User: One helical isoleucine is touched by both chains of this antibody Fv. It belongs to the target, the transposon-transfer assisting protein of Blautia producta.

The target sequence is: MIVNNVEMLNLMCIFNHSGRKVLAEDISASLPYIDDQDMAELMKQTILLLEEMSEEDFAELVFVPAEEEDEPDWEGLI

The starting design is: VH: QVQLQQSGPELVRPGVSVKISCKGSGYRFTRSYIHWVKQSHAESLEWIGVIKPRNGETNYNQKFKDKATMTVDISSSTAYLELARLTSEDSAIYYCARSRSPFRSFIYWGQGTLVTVSS VL: DIVMTQTPKFLLVSAGDKVTITCKASQSVFNILTWYQQKPGQSPKLLIYYSYNRYTGVPDRFTGSGYGTDFTFTISTVQAEDLAVYFCQQHFFSRSTFGGGTKVEIK

Here is the predicted structure of the unmutated complex.
Amino acid sequence: MIVNNVEMLNLMCIFNHSGRKVLAEDISASLPYIDDQDMAELMKQTILLLEEMSEEDFAELVFVPAEEEDEPDWEGLI
Amino acid sequence: QVQLQQSGPELVRPGVSVKISCKGSGYRFTRSYIHWVKQSHAESLEWIGVIKPRNGETNYNQKFKDKATMTVDISSSTAYLELARLTSEDSAIYYCARSRSPFRSFIYWGQGTLVTVSS
Amino acid sequence: DIVMTQTPKFLLVSAGDKVTITCKASQSVFNILTWYQQKPGQSPKLLIYYSYNRYTGVPDRFTGSGYGTDFTFTISTVQAEDLAVYFCQQHFFSRSTFGGGTKVEIK
Repeated sequence: MIVNNVEMLNLMCIFNHSGRKVLAEDISASLPYIDDQDMAELMKQTILLLEEMSEEDFAELVFVPAEEEDEPDWEGLI
Repeated sequence: QVQLQQSGPELVRPGVSVKISCKGSGYRFTRSYIHWVKQSHAESLEWIGVIKPRNGETNYNQKFKDKATMTVDISSSTAYLELARLTSEDSAIYYCARSRSPFRSFIYWGQGTLVTVSS
Repeated sequence: DIVMTQTPKFLLVSAGDKVTITCKASQSVFNILTWYQQKPGQSPKLLIYYSYNRYTGVPDRFTGSGYGTDFTFTISTVQAEDLAVYFCQQHFFSRSTFGGGTKVEIK
């Protein structure tokens, strides 16, 4: 399973990503504190992705956050 | 080439309201968040709140909820901060700053707008 | 309310000295902790994001570390142009908060 959403990868980078289960647990524990609906939805989708992901796929992830510069958001063009 | 250009300094009397602007350019205005930050002196930064230009949703620091009103005009790519019933405690530099998402840092800042409240 | 306690408030140092600044959060902010530099008369400038990642163009002498509640910012060999106020910021919870700032002066 390939993570192709930069915001999901950045989200994973800011929590403890030493293991798939720990990461999902930390995101879940943080969710009640999030007021932004778009961010809360991203967190829920990320938890689901982690639950569906194999340990082999998780081990292949590279946890390097995107730069804090804007990238073109071509999804908004639609 | 991303820029946030703020309106000029304001010198106002107590009790008046002021509205300062922050024009964004070089990026898609609706793809980000605009934050407002108050600096009362060199060692004091206070987050006022954030507005999402795409739909106008706001989240305020409770300290500023009755003082500040944030709005946007998408057609001009401009965010506004209105400060009501000014007192000397509102004298400060006010910055706008941009983030791409709630968890990202503020890379681009406006130049600041000095508000001076004097009698 | 997440309180960011930043220490020290003031440093007077010589060029070449090591500067260490700490921020302590009243509860975990994971690694969503940013360090800014603000030179006199300028807007804040991003130095370090996600606790320890240097922003593009930031010199190696600036480093950060920490996770959860305890964060450290270091200038390994301070230079004259590093005269500024430094701020930490948490921006994880709905409300962002800044540390109280550290003024660094070079004698």

What surrounds that isoleucine?

Expert: Every structure and outcome here is computed, and none is measured. Numbering runs sequentially along each chain, and residues without a VH or VL label are the target's. The isoleucine, Ile14, forms a nonpolar patch with Leu11, Phe15, Ile34 and Met39. Acids flank it: Glu7, Asp35, Asp36, Asp38 and a loop bearing Glu67 to Asp70.

User: What do VH Tyr33Phe, VL Phe30Trp and VL Tyr50Phe do?

Expert: VH Tyr33 hydrogen-bonds to Asp36, VL Phe30 touches Phe15 and Asp26, and VL Tyr50 meets Ile14 and Pro65. The predicted effect is negative. The new VL rings also reach Ser30 and Asn10, but removing the VH hydroxyl costs the Asp36 bond, which may outweigh that.

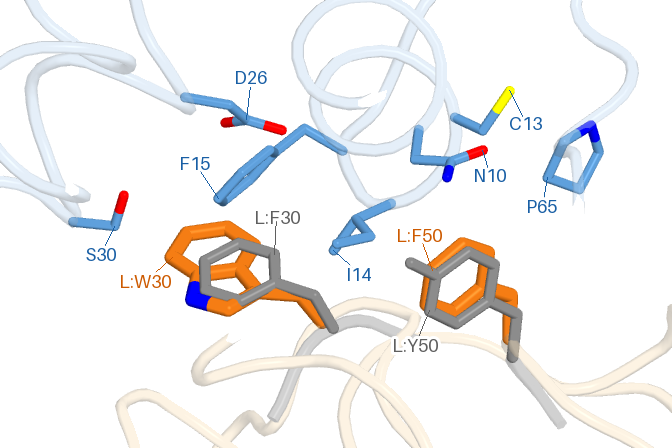
VL Phe30Trp and VL Tyr50Phe near Ile14, Phe15 and Pro65, with old side chains gray, new ones orange and target residues blue. Only one of the repeated predictions is pictured each time, with dashes for its possible hydrogen bonds; only those that persist from model to model count as bonds in the text.

User: And VH Phe103Leu with VL Phe30Gly and VL Arg95Pro?

Expert: VH Phe103 sits among Leu11, Ile14, Ile34 and Met39, VL Phe30 covers Phe15, and VL Arg95 has no regular partner. The calculation strongly disfavors this set, and no reliable placement emerges. Losing two rings while altering backbone flexibility may be too disruptive.

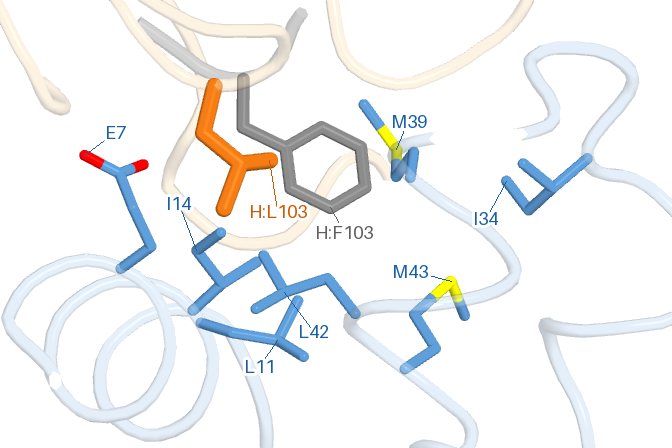
VH Phe103Leu with Leu11, Ile14, Ile34 and Met39.

User: What about VH Arg31Phe, Phe103Tyr and Ser105Tyr?

Expert: VH Arg31 grazes Glu75, VH Phe103 occupies the nonpolar patch, and VH Ser105's backbone bonds to Glu68. These mutations are expected to hurt. VH Tyr105 still bonds to Glu68, while VH Tyr103 bonds to Glu7's backbone but leaves Leu11 and Ile34, perhaps displaced by its hydroxyl.

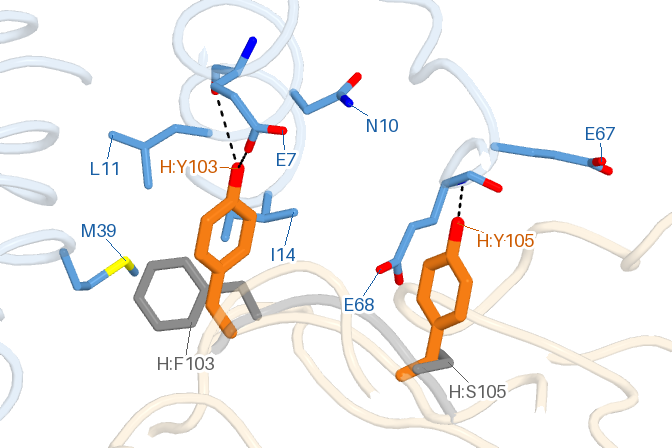
VH Phe103Tyr and Ser105Tyr with Glu7, Ile14, Met39 and Glu68.

User: Suppose VH Pro102Trp, Arg104Lys and Ser105His come with VL Phe92Lys.

Expert: VH Pro102 touches Asp36 and Met39, VH Arg104 pairs with Glu7, VH Ser105 holds Glu68, and VL Phe92 meets Phe15 and Ser30. The variant is predicted to bind far worse. Its position is uncertain, so crowding in the VH loop and charge beside Phe15 are only possible explanations.

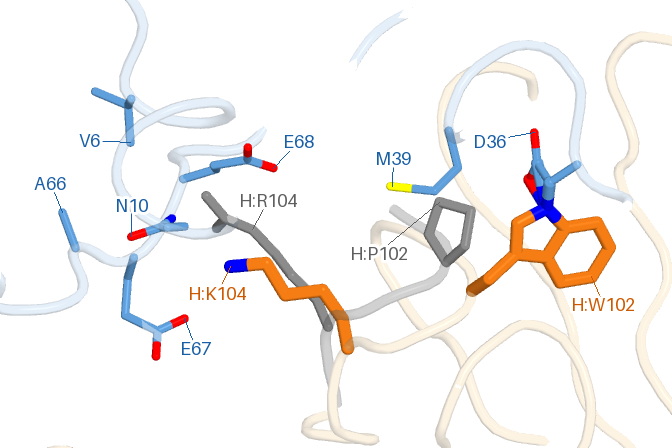
VH Arg104Lys and Pro102Trp with Asp36, Met39 and Glu68.

User: How about VH Pro102Ser and VL Phe30His?

Expert: The proline lies against Asp36 and Met39, the phenylalanine against Phe15 and Asp26. The pair is predicted to strengthen binding and gives the new working design. VH Ser102 hydrogen-bonds to Asp36, and VL His30 keeps Phe15 while bonding to Ser30. Both plausibly suit the patch's polar rim, although VL bonds to the Cys13 and Asn16 backbones disappear.

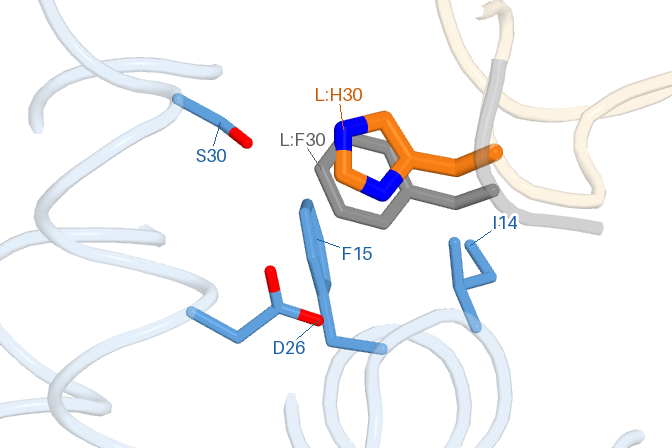
VL Phe30His with Phe15, Asp26 and Ser30.

User: From there, what of VH Tyr33Asp, VH Ser105Ala, VL His30Tyr and VL Arg95Pro?

Expert: VH Tyr33 bonds to Asp36, VH Ser105's backbone to Glu67, and VL His30 to Ser30, while VL Arg95 is unengaged. This round is disfavored by the calculation. VL Tyr30 preserves the Ser30 bond, but VH Ala105 loses contact and VH Asp33 probably repels nearby Asp36.

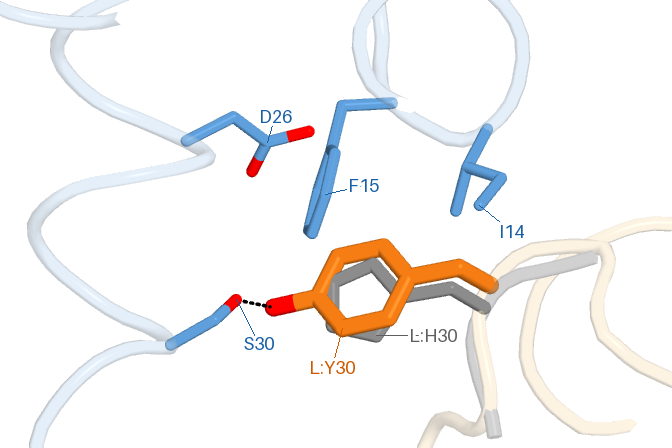
VL His30Tyr with Phe15 and Ser30.

User: What happens with VH Ser99Arg and Ser101Gly?

Expert: VH Ser99 makes no lasting contact, and VH Ser101 bonds to Glu7. The predicted effect is strongly negative. No dependable binding arrangement is found. The bulky arginine might distort the loop, but no contacts are available to show it.

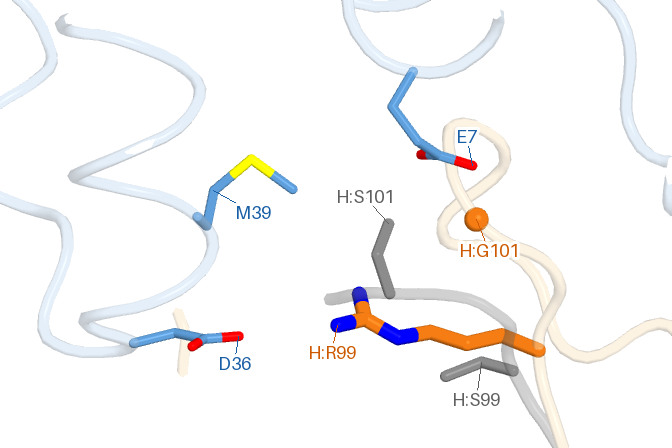
VH Ser101Gly and Ser99Arg laid onto the earlier design's pose, with Glu7, Asp36 and Met39.

User: Take VH Tyr33Trp, VH Arg54Ala, VL Asn53Gln and VL Phe93Trp.

Expert: VH Tyr33 bonds to Asp36 and VH Arg54 pairs with Asp38. VL Asn53 and VL Phe93 only brush Pro65 and the target's Tyr33. Predicted binding weakens greatly. Those VL contacts grow, but the Asp36 bond goes, as do the Asp38 salt bridges from VH Arg54 and VH Lys52. Leaving these acids unpaired is probably costly.

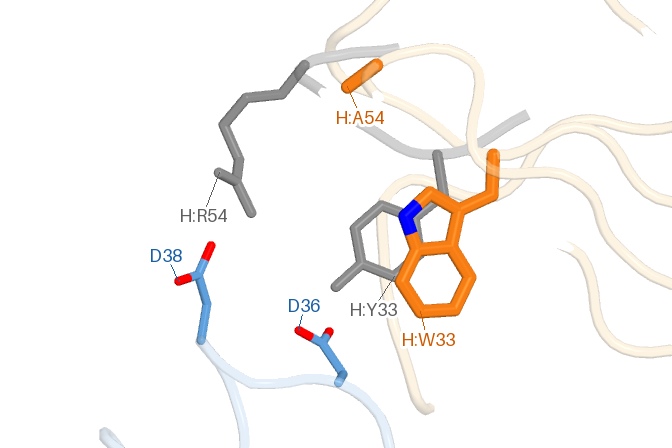
VH Tyr33Trp and Arg54Ala with Asp36 and Asp38.

User: And VL Tyr50Val with VL Asn53Phe?

Expert: The tyrosine spans Asn10, Ile14 and Pro65, and the asparagine skims Pro65. The change is expected to hurt. VL Phe53 rests on Pro65, but VL Val50 reaches only Ile14, and VH Ser105 loses Glu67. The valine may leave a gap in this pose.

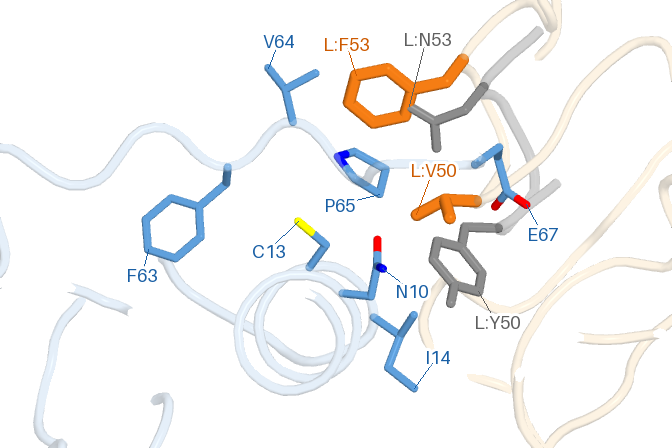
VL Tyr50Val and Asn53Phe with Asn10, Ile14 and Pro65.

User: What if VH Ser101Gly, VH Phe103Leu, VL Ile32Ala and VL Tyr50Val are combined?

Expert: VH Ser101 bonds to Glu7, and the other three all touch Ile14. The combination is predicted to bind better and becomes the working design. The pose shifts: VH Leu103 meets Asn10 and Ile14, VL Val50 meets Cys13 and Pro65, VH Arg100 and VH Ser102 engage Glu7, and VH Tyr33 switches from Asp36 to Asp38. Three of these mutations appear in earlier losing sets, so shrinking several side chains together may be what allows the new fit.

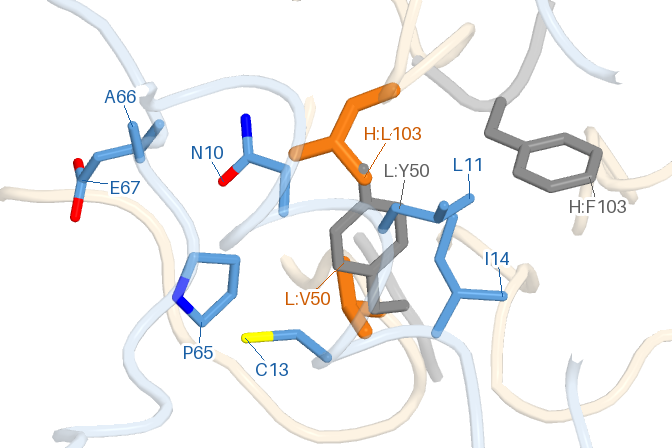
VH Phe103Leu and VL Tyr50Val with Asn10, Cys13, Ile14 and Pro65.

User: How do VH Arg28His, VH Gly101Asp and VL Asn53Glu fare?

Expert: VH Arg28 grazes Glu71, VH Gly101 skims Glu7 and Met39, and VL Asn53 touches Pro65. The predicted effect is about neutral, so the working design stays. VH Asp101 gains a backbone bond to Glu7 but brings like charges together, which may cancel out. VL Glu53 adds contact with Val64.

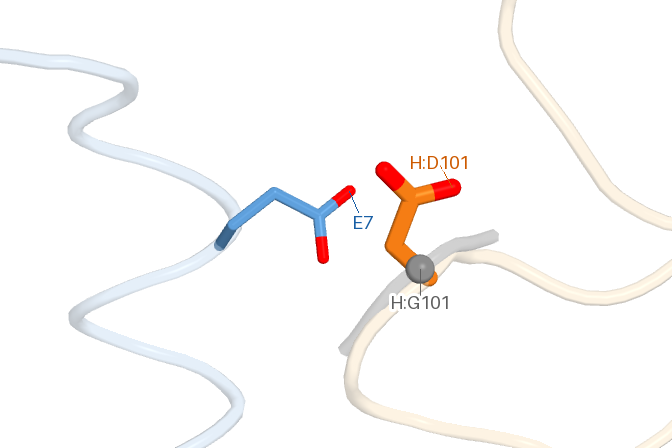
VH Gly101Asp beside Glu7.

User: What about VH Arg28Thr with VL Val50Tyr, Asn53Tyr and Phe92Leu?

Expert: VH Arg28 is peripheral, VL Val50 and VL Asn53 share Pro65, and VL Phe92 covers Ile14, Phe15 and Ile34. The design is predicted to bind much worse. The tyrosines bond to the Asn10 and Phe63 backbones, yet VL Leu92 hardly reaches the patch and VH Leu103 leaves Ile14. Looser central packing probably outweighs the added bonds.

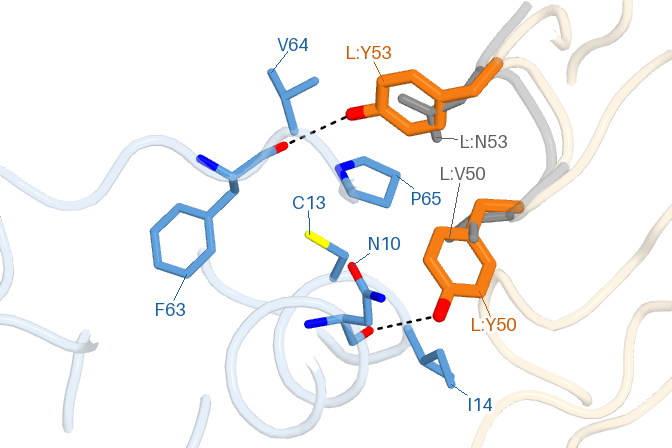
VL Val50Tyr and Asn53Tyr with Asn10, Ile14, Phe63 and Pro65.

User: And VH Arg28Thr, VH Arg31Asn, VL Asn31Gly and VL Val50Tyr?

Expert: The arginines brush Glu71, VL Asn31 bonds to the Cys13 and Ile14 backbones, and VL Val50 touches Cys13 and Pro65. The calculation disfavors them together. VL Gly31 keeps the Ile14 bond, but the pose moves and VH Arg100 and VH Ser102 lose bonds to Glu7. The larger VL Tyr50 may force that movement.

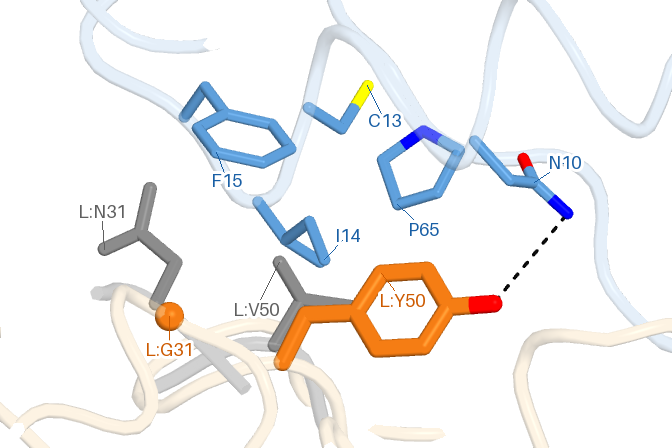
VL Val50Tyr and Asn31Gly with Asn10, Cys13, Ile14 and Pro65.

User: Consider VH Arg28Thr, VH Gly101Leu and VL Asn31Gly.

Expert: VH Arg28 lies near Glu71, VH Gly101 scarcely meets Glu7 and Met39, and VL Asn31 holds Cys13 and Ile14. The predicted effect is positive, and this becomes the working design. VH Leu101 nestles against Asp38, Met39 and Leu42, while VL Ala32 and VL Val50 close onto Ile14. Covering more nonpolar surface is a likely reason, though no mutation is isolated.

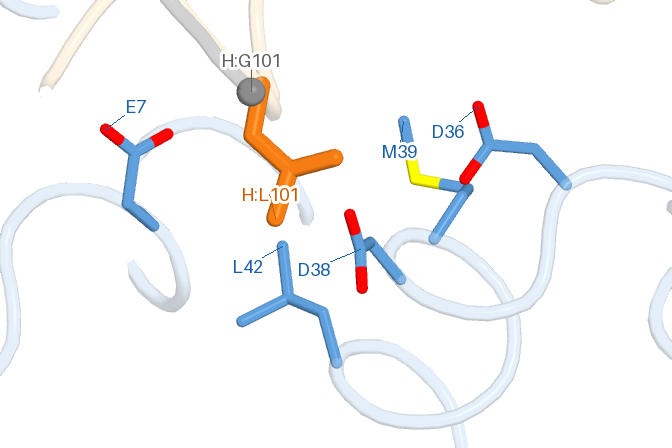
VH Gly101Leu with Asp38, Met39 and Leu42.

User: What do VH Tyr27Gln, Ser102Leu and Arg104Lys do alongside VL Tyr52Phe?

Expert: VH Ser102 bonds to Glu7 and Asn10, VH Arg104 pairs with Asp36, and the VH and VL tyrosines graze Asp70 and His17 respectively. This is predicted to weaken binding. VH Leu102 takes over Met39 from VH Leu101, and VH Lys104 makes no Asp36 bridge. Polar bonds seem to be traded for redundant packing.

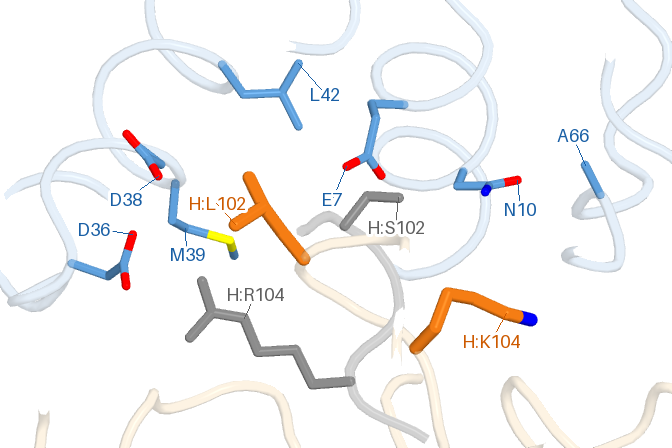
VH Ser102Leu and Arg104Lys with Glu7, Asn10, Asp36 and Met39.

User: How about VH Ser102Gln, VL His30Arg and VL Tyr52Ala?

Expert: VH Ser102 holds Glu7 and Asn10, VL His30 touches Ile14, Phe15 and Ser30, and VL Tyr52 skims His17. The set is expected to hurt considerably. VH Gln102 loses the serine's side-chain bonds and VL Phe92 leaves Ile14. However, the glutamine packs widely and VL Arg30 pairs with Asp26, so contacts hardly explain a drop this large.

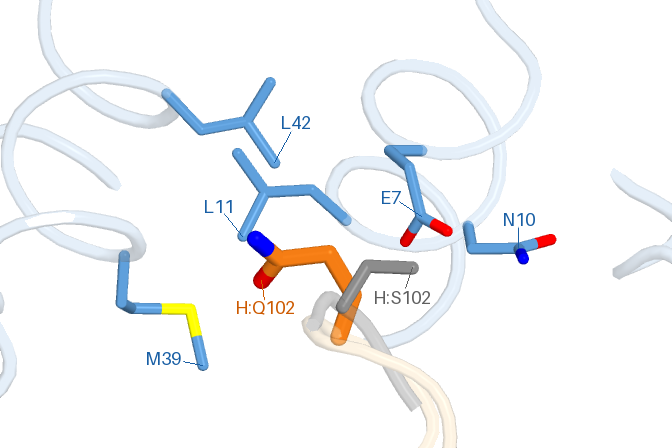
VH Ser102Gln with Glu7, Asn10, Leu11 and Met39.

User: Suppose VH Ser32His and Arg54Tyr join VL Val50Tyr and Phe92Leu.

Expert: Neither VH residue has a regular partner now, while both VL residues touch Ile14. The variant is predicted to bind worse. VH Tyr54 bonds to Asp38 and VL Tyr50 to Asn10's backbone, but VL Leu92 loses most of the ring's contacts and VH Leu103 leaves Asn10 and Ile14. Again, central packing appears to suffer.

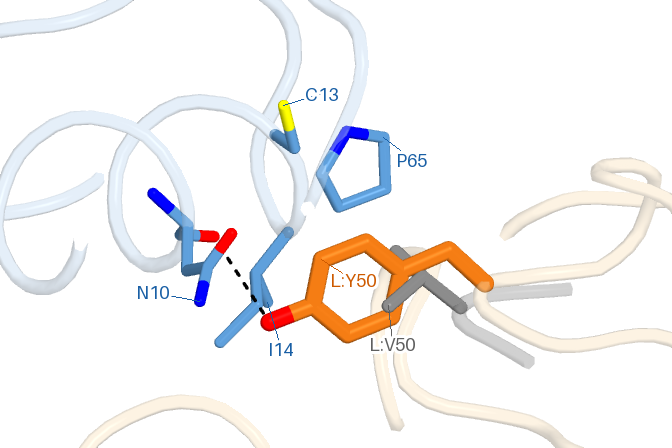
VL Val50Tyr with Asn10, Cys13, Ile14 and Pro65.

User: And VH Ser32Asp with VL Tyr55Arg?

Expert: The serine is unengaged, and the tyrosine just reaches Glu68. Predicted binding is essentially unchanged, and neither mutation is kept. VH Asp32 finds no partner and VL Arg55 only brushes Glu67, probably too loosely for its charge to matter.

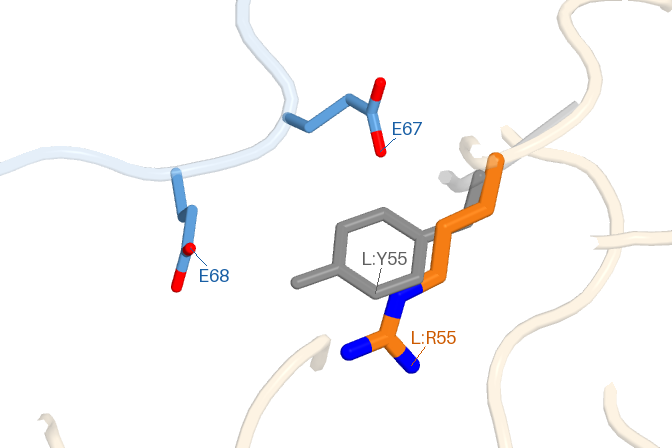
VL Tyr55Arg with Glu67 and Glu68.

User: Which design is best overall, and what does this target want?

Expert: The best carries VH Arg28Thr, Ser101Leu, Pro102Ser and Phe103Leu, with VL Phe30His, Asn31Gly, Ile32Ala and Tyr50Val. It is predicted to bind far better than the start, with a confidently modelled interface.

Its sequence is: VH: QVQLQQSGPELVRPGVSVKISCKGSGYTFTRSYIHWVKQSHAESLEWIGVIKPRNGETNYNQKFKDKATMTVDISSSTAYLELARLTSEDSAIYYCARSRLSLRSFIYWGQGTLVTVSS VL: DIVMTQTPKFLLVSAGDKVTITCKASQSVHGALTWYQQKPGQSPKLLIYVSYNRYTGVPDRFTGSGYGTDFTFTISTVQAEDLAVYFCQQHFFSRSTFGGGTKVEIK

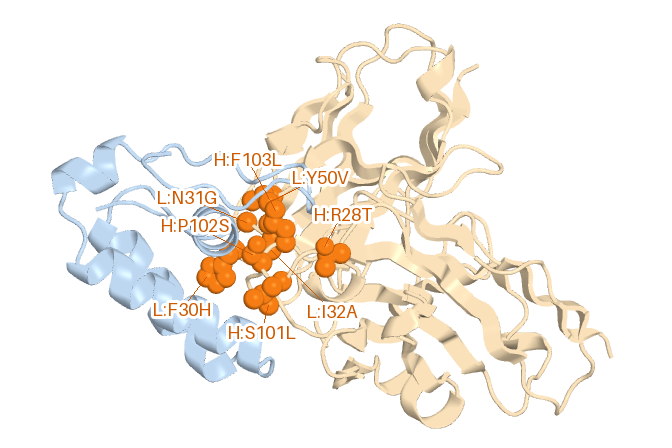
The whole final complex, with the target pale blue, the binder pale orange and side chains that differ from the start as orange spheres.

The predictions favor compact nonpolar side chains around Ile14, namely VH Leu103, VL Ala32 and VL Val50, with VL Gly31 bonding through its backbone. They favor the ring of VL Phe92 over Phe15 and Ile34, and VH Leu101 against Met39 and Leu42.

At the rim they favor polar partners: a small VH Ser102 for Glu7 and Asn10, VL His30 for Ser30, and VH Tyr33 for Asp38. Positive charges meet the acids, with VH Arg100 at Glu7, VH Arg104 at Asp36, VH Lys52 at Asp36 and Asp38, and VH Arg98 at Asp70.

They disfavor sets that enlarge VH Ser102, replace VH Tyr33 or VL Phe92, or restore VL Tyr50 in the shifted pose. Because the mutations come in groups, these preferences are inferences that depend on the neighboring residues.